# Designing a minibinder against an archaeal nucleotidyltransferase domain

The target is an archaeal polymerase beta nucleotidyltransferase domain-containing protein.

Target sequence: MDIVKYYRATSREKENILNKIKAYVSCKEEILIAIVYGSFIRRDFFRDIDLAVYTGGLILDPLRFESMLCLDLSKIAKVPVDAKVIDDAPVRFKLKILSEGIVIYEKKAGIYALYLKEVIGDHQDIEIKYKSYCKENDQN

Starting minibinder: DEEEDEELLQRVIAILMRKIKKVLKKKKLDEEMKKEILDIFALLAFVAERFGEDGLIKEVEDLKEFIVKVFADNDEEED

Predicted structure:
């Protein structure tokens, strides 16, 4: 029988889990921002915890870093944690994470705002170029 | 229920296997990346051997074959 396991947590239980994740990631010198996203933040049942980390380019070999985060954090949270270094992720994915996720850790005040501004600018540059070629050429 | 830690670990191993597969699909694999793939694979294979169900063990063995094939193909391109 293939039953997909779901976890269920109240808001208080989620806050406790997030505090544990925050405590762990705050000990990693390479992590500048940590953001939780996905079904964990949207509803009271979920399959795992999606965690995005921004390292400012300090992680060149994300497989080992992500794998150790997944192992350590899953043990701490008692829920599978899927950690992802977003430094080189597509701009649209970064924007979704930064705008829809919950920032649980920021190494120094202002890093999140500065990074969000950078990603918004990158996204706007792509959107402006695309719209000017597609929509204006297709207008009346 | 009573074996939740083992079930959790199997779910995490599946996540790690997906991450390894993603790296293996990159166009270039240098020697440091190959070493990291092998190190992480050895860890998950060790865990799967001790705690994994037959299906997970089979998936780990399939991943091993895929790693060998990708490394072999990568070496031929460098000649």
């Amino acid at each position: 029988m293939d039953i997909v396991k779901y976890y269920r947590a109240t808001s208080r239980e989620k806050e406790n889990i997030l505090n544990k994740i925050k405590a762990y990631v705050s000990c990693k010198e390479e992590i500048l921002i940590a953001i939780v996203y996905g079904s964990f933040i949207r509803r009271d049942f979920f399959r795992d915890i999606d965690l995005a980390v921004y390292t400012g380019g300090l992680i060149l070999d994300p497989l080992r870093f992500e794998s150790m985060l997944c192992l350590d954090l899953s043990k701490i949270a008692k829920v599978p944690v899927d950690a992802k270094v977003i430094d080189d992720a597509p701009v649209r994915f970064k924007l979704k994470i930064l705008s829809e996720g919950i920032v649980i850790y920021e190494k120094k005040a202002g890093i999140y705002a500065l990074y969000l501004k950078e990603v918004i600018g990158d996204h706007q540059d792509i959107e402006i170029k695309y719209k000017s070629y597609c929509k204006e050429n297709d207008q009346n | 229920d009573e074996e939740e830690d083992e079930e959790l670990l199997q779910r995490v191993i599946a996540i790690l296997m997906r991450k390894i597969k993603k790296v293996l699909k990159k166009k270039k694999l240098d020697e440091e990346m190959k070493k990291e793939i092998l190190d992480i694979f050895a860890l998950l294979a060790f865990v799967a051997e001790r705690f994994g169900e037959d299906g997970l063990i089979k998936e780990v063995e399939d991943l091993k074959e895929f790693i060998v094939k990708v490394f072999a193909d990568n070496d031929e391109e460098e000649d």

All structures and binding outcomes here come from computation, not from experiment.

## The nonpolar contacts and the binder's Lys19

When Val12Ile + Ile40Glu enters the starting binder, our initial template, predicted affinity falls sharply. In the template, Val12 on helix 1 rests against the target's Cys70, Leu71 and Pro80, while Ile40 on helix 2 meets its Leu63 and Ser67. The candidate cannot be placed reliably on the target. A carboxylate beside leucine is plausibly costly, although crowding at position 12 may contribute.

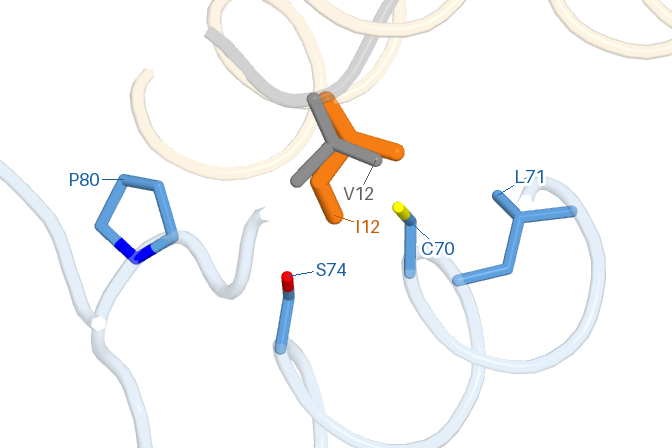
Val12Ile near the target's Cys70, Leu71 and Pro80, with the old side chain gray, the new one orange and target residues blue. Throughout, dashed lines are the polar contacts of just the one model drawn; a bond that most other predictions lack is treated as absent in the text.

On this prediction, Lys19Arg + Glu36Tyr would make binding much weaker. The binder's Lys19 forms salt bridges with the target's Glu66 and Asp82 and a hydrogen bond to the Ala83 backbone; Glu36 lies against the target's Asp61 and Arg64. No dependable complex emerges. Arginine keeps the charge, but its broad tip may fit poorly, as may the tyrosine ring.

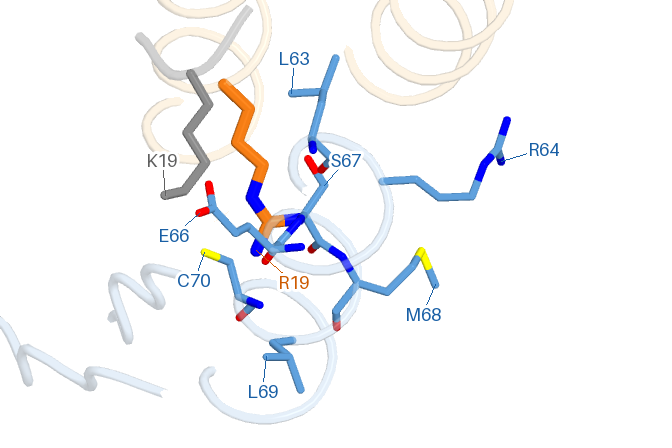
Lys19Arg, overlaid on the template's pose, near the target's Glu66 and Cys70.

## The early turns of helix 1

Leu8Met + Leu9Lys leaves predicted affinity below that of the template. Leu8 nestles among the target's Ser74, Lys78, Val79 and Pro80, whereas Met8 no longer reaches Lys78, and Lys9 gives up a marginal contact with Leu71. The binder's Asp5 also loses its salt bridge to Lys78, and Arg11 its hydrogen bond to the target's Arg47 backbone. New packing from helix 2 apparently fails to compensate.

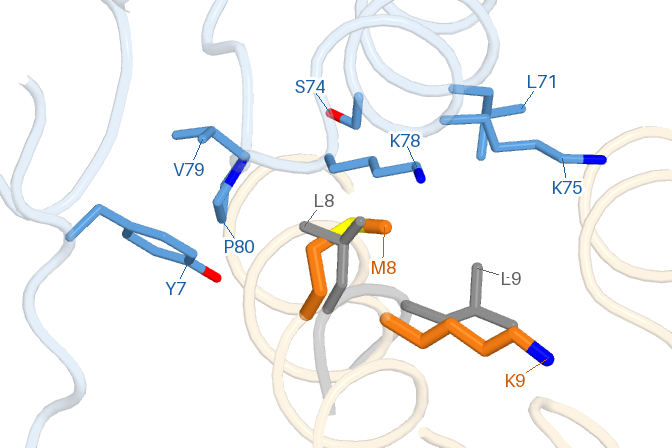
Leu8Met + Leu9Lys beside the target's Leu71, Ser74, Lys78 and Pro80.

For Leu8Ile + Leu9Glu, the model expects binding to hold. Ile8 keeps the partners of leucine, and Glu9 only grazes the target's Lys75. New salt bridges to the target's Lys5 and Asp48 accompany some lost packing at the binder's Val12 and Leu16. Position 8 evidently accepts another branched side chain, but the template stands.

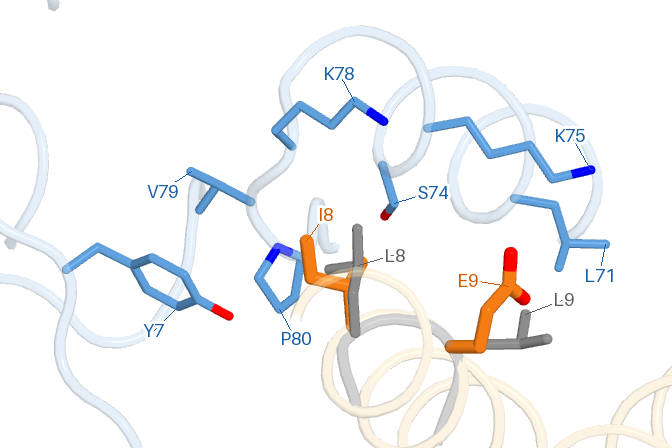
Leu8Ile + Leu9Glu beside the target's Ser74, Lys75, Lys78 and Pro80.

## The central face of helix 1

Our model suggests that Arg11Glu + Lys19Leu severely hinders recognition of the target. The template's Arg11 bonds to the target's Arg47 backbone and leans on Pro80. Glutamate cannot donate that hydrogen bond, and leucine offers no charge to the acidic partners of Lys19. Either loss could explain why the pose becomes uncertain.

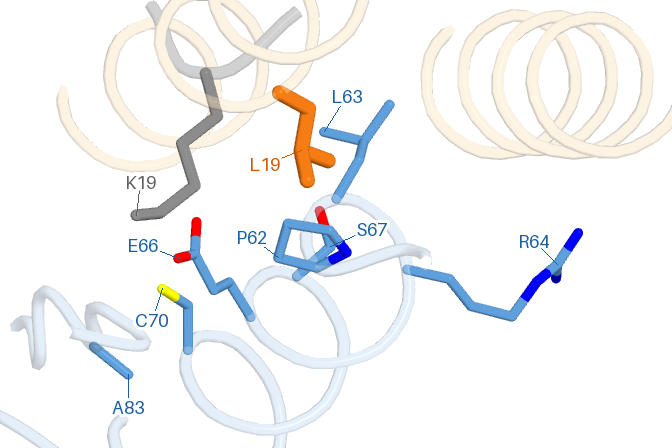
Lys19Leu, overlaid on the template's pose, near the target's Glu66, Cys70 and Ala83.

With Arg11Ala + Lys19Ala in the binder, predicted affinity drops steeply. Methyl groups are unlikely to clash, so the lack of a credible complex probably reflects the missing hydrogen bonds and salt bridges of these long, basic side chains.

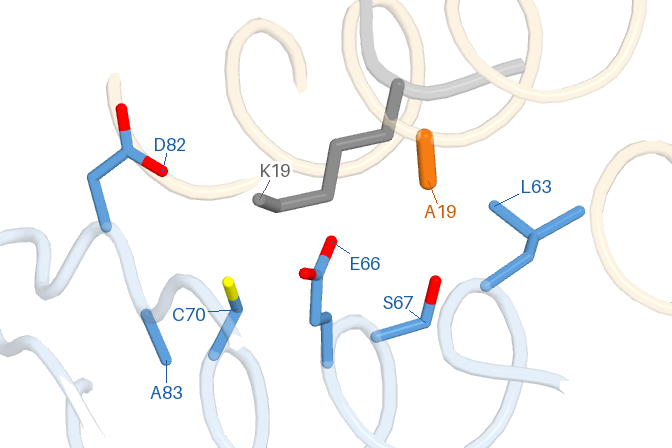
Lys19Ala, overlaid on the template's pose, near the target's Glu66, Asp82 and Ala83.

Leu16Val + Lys19Arg would, by this prediction, make binding far weaker. The binder's Leu16 spans the target's Ser67, Cys70 and Leu71, which valine may be too short to cover. The candidate has no trustworthy pose. Arg19 has now fared poorly with different partners, which casts suspicion on it without isolating its effect.

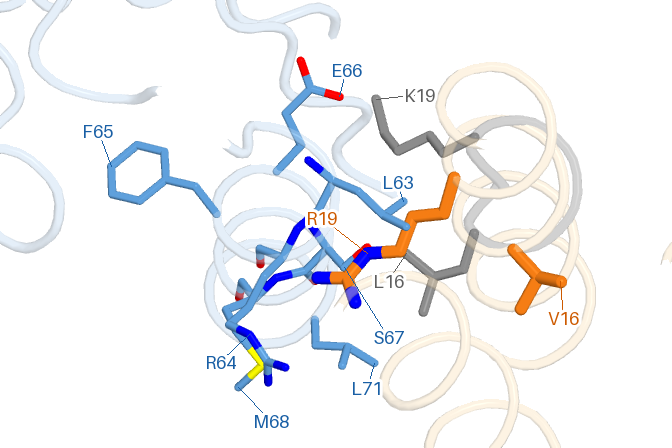
Leu16Val + Lys19Arg, overlaid on the template's pose, near the target's Glu66, Ser67 and Leu71.

For Arg11Tyr + Ile20Trp, predicted affinity is greatly diminished against the template. Tyrosine removes the charged tip of Arg11, while tryptophan places a large ring system where Ile20 meets the target's Leu63. Poor fit is plausible, but the binding arrangement is too uncertain to show it.

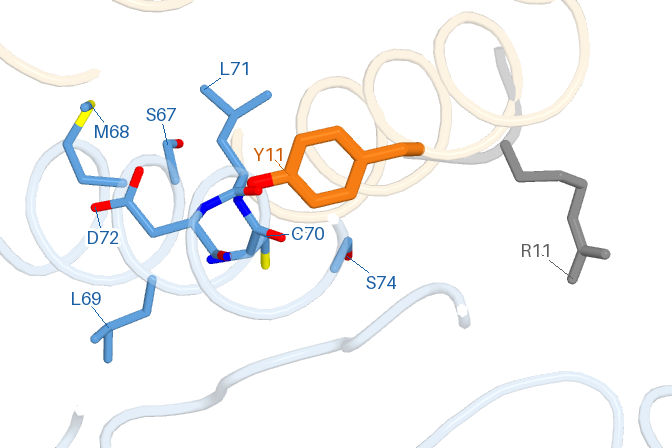
Arg11Tyr, overlaid on the template's pose, with the target's Cys70, Leu71 and Ser74.

For Leu16Tyr + Ile40Phe, the model expects binding to fall a long way. The original side chains approach the target's Ser67 from different helices, covering the surface from Leu63 to Leu71. The model finds no convincing placement for the candidate, perhaps because rigid rings cannot reproduce that aliphatic fit.

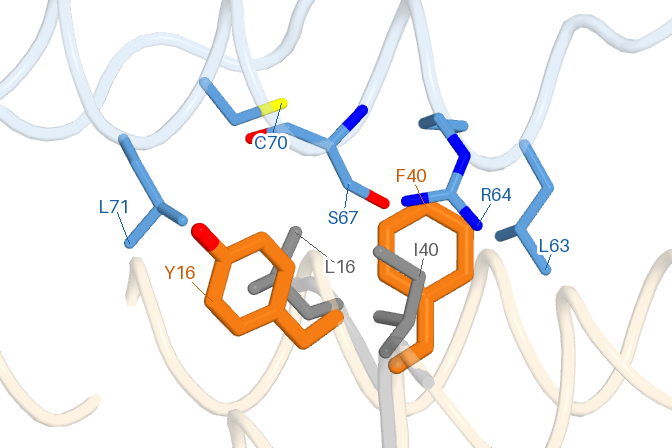
Leu16Tyr + Ile40Phe, overlaid on the template's pose, near the target's Leu63, Ser67 and Leu71.

## The flanks of the interface

The model suggests that Leu8Val + Gln10Arg enhances recognition of the target. Val8 retains the contacts of leucine with the target's Ser74, Lys78, Val79 and Pro80, and position 10 has no lasting contact before or after. Farther away, the binder's Glu36 gains a salt bridge to the target's Arg64. The contacts do not reveal which replacement matters. Both pass into the new template.

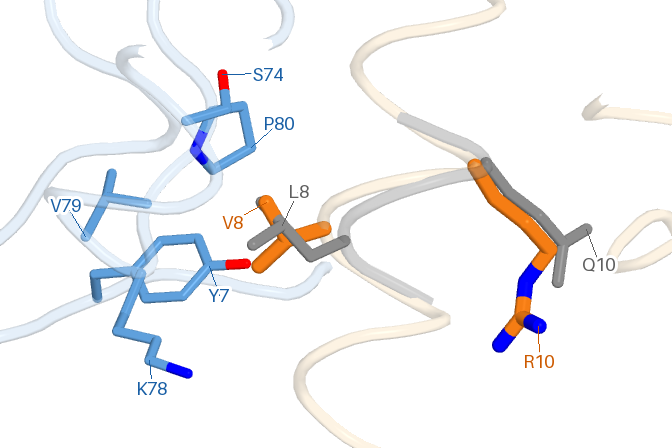
Leu8Val + Gln10Arg near the target's Tyr7, Ser74, Lys78 and Pro80.

When Glu36Ala + Leu44Ala is added, predicted affinity rises. Glu36 pairs with the target's Arg64 but also sits close to the like charge of Asp61. Ala36 simply packs against Arg64, as the binder's Asp39 now does, while Ile40 loses touch with it. Relief of repulsion may outweigh the lost salt bridge, although position 44, which stays off the target, could act through the binder's fold. This candidate becomes the template.

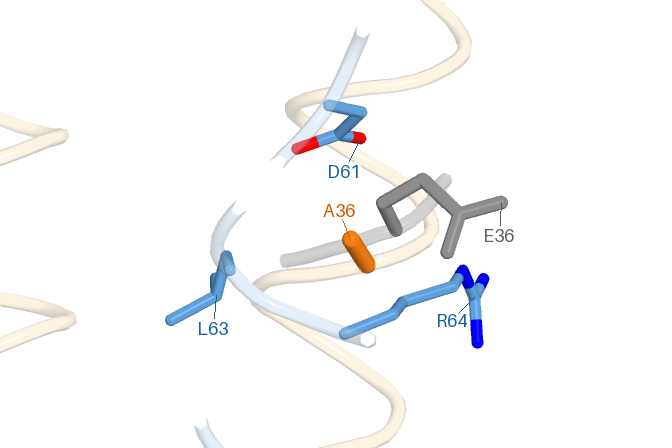
Glu36Ala beside the target's Asp61, Leu63 and Arg64.

## The patch around the target's Leu63 and Arg64

On this prediction, Arg11Gly + Val23Ser would make binding weaker. Gly11 loses the hydrogen bonds that Arg11 makes to the backbones of the target's Lys5 and Arg47, and scarcely reaches Pro80. Ser23 only brushes the target's Leu63, from which the binder's Ile20 also withdraws. A pose survives without Arg11, hinting that the partner replacements contributed to the earlier, larger losses.

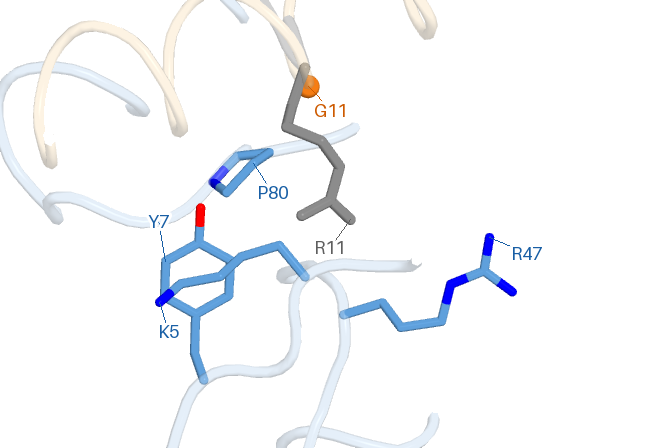
Arg11Gly near the target's Lys5, Tyr7, Arg47 and Pro80.

Asp1Tyr + Ile20Gln leaves predicted affinity far below the template's, with no reliable pose. The binder's terminal Asp1 has no persistent target contact, so the likelier cause is a polar amide replacing Ile20 against the target's Leu63. Together with the tryptophan candidate, this suggests a preference for a nonpolar side chain of moderate size.

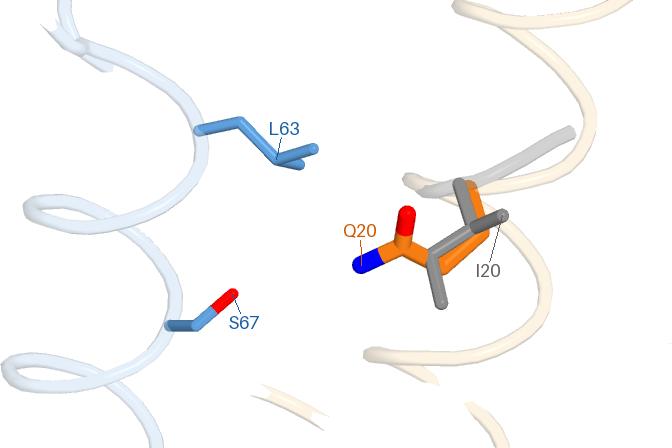
Ile20Gln beside the target's Leu63 and Ser67.

For Lys35Ser + Asp39Glu, the model expects binding to stay about level. Glu39 preserves the salt bridge to the target's Arg64 but not the packing of aspartate, and Ser35 turns a glancing contact with Arg64 into a hydrogen bond. The binder's Glu32 also pairs with Arg64, while nearing the target's Asp61. These changes may cancel, and neither replacement is kept.

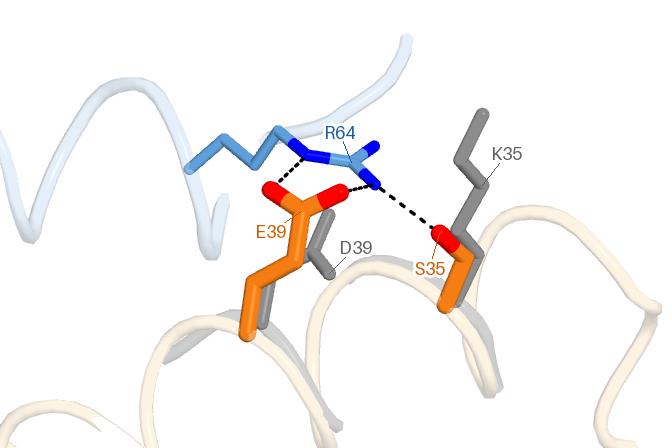
Lys35Ser + Asp39Glu around the target's Arg64.

## The rim and the binder's outer positions

Our model suggests that Met33Ile + Leu43Ile has little effect on recognition. Position 33 remains away from the target, and Ile43 lies against the target's Leu71 as Leu43 does. Equivalent nonpolar packing is consistent with the result, and the template is unchanged.

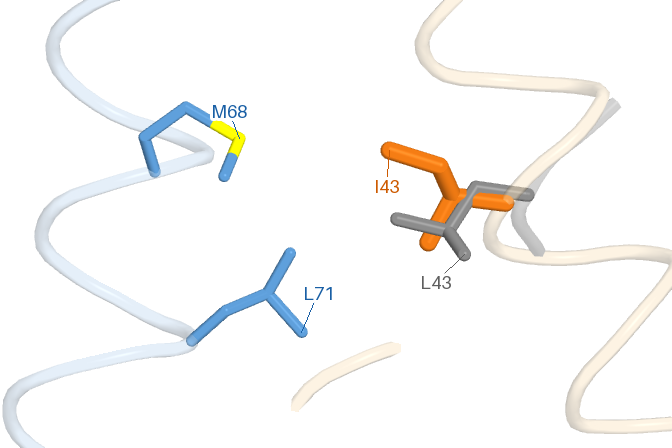
Leu43Ile near the target's Met68 and Leu71.

When Glu7Ala + Leu43Gln goes into the binder, predicted affinity holds. Ala7 settles against the target's Lys5, which Glu7 only skims, while Gln43 largely lets go of Leu71. The binder's Arg11 trades its bond to the Lys5 backbone for a salt bridge with the target's Asp48. Both positions appear tolerant, though opposing effects are possible, and the template remains.

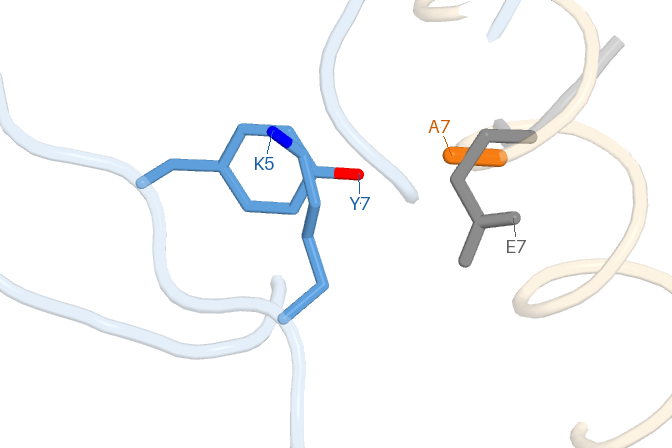
Glu7Ala beside the target's Lys5 and Tyr7.

Asp54Lys + Asp79Asn would make predicted binding essentially no different. Neither position, on helix 3 and at the binder's C terminus respectively, engages the target before or after. Charge at these sites seems to matter little, and the replacements are set aside.

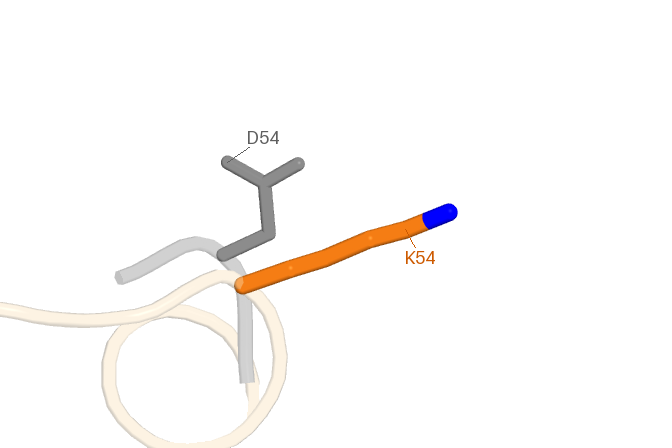
Asp54Lys, with no target residue close enough to be drawn.

## The contacts with the target's Leu71 and Asp82

With Leu16Phe + Arg18Tyr, predicted affinity is diminished relative to the template. Phe16 keeps the target's Ser67 but loses Cys70 and Leu71, and Tyr18 abandons the salt bridge from Arg18 to the target's Asp82. The binder's Val8 and Val12 also shed some packing. Both the nonpolar fit and the charge pairing suffer, so neither replacement can be blamed alone.

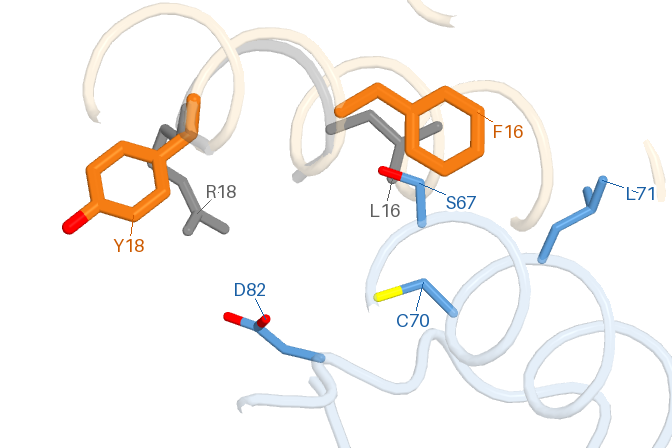
Leu16Phe + Arg18Tyr near the target's Ser67, Cys70, Leu71 and Asp82.

## What the target asks of a binder

The best design carries Leu8Val + Gln10Arg + Glu36Ala + Leu44Ala. Its interface is modelled with confidence, and its predicted binding is far better than that of the starting binder.

Final sequence: DEEEDEEVLRRVIAILMRKIKKVLKKKKLDEEMKKAILDIFALAAFVAERFGEDGLIKEVEDLKEFIVKVFADNDEEED

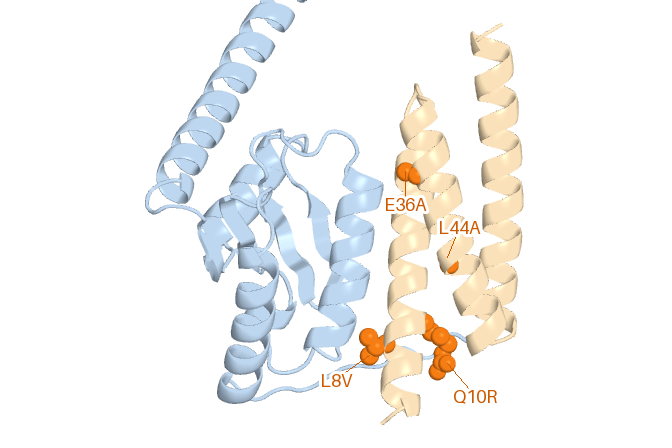
The final complex, with the target pale blue, the binder pale orange and side chains that differ from the start as orange spheres.

The predictions favor an aliphatic face of moderate bulk. The binder's Val12 and Leu16 cover the target's Cys70 and Leu71, while Ile20, Val23 and Ile40 gather around Leu63. Position 8 suits a branched residue beside the target's Pro80, with valine in the best design.

Around this face, the predictions favor keeping the binder's Lys19 and Arg18 opposite the target's Asp82, with Lys19 also reaching Glu66 and the Ala83 backbone. Arg11 supplies hydrogen bonds to the target's backbone, and the acidic Asp5 and Asp39 pair with its Lys78 and Arg64. A small, neutral residue appears to suit position 36, beside the target's Asp61.

Candidates are predicted to suffer when they replace Lys19 or Arg11, put rings at positions 16, 20 or 40, or bring polar groups against the target's Leu63. Because every replacement is tested alongside another, these preferences remain inferences about individual positions.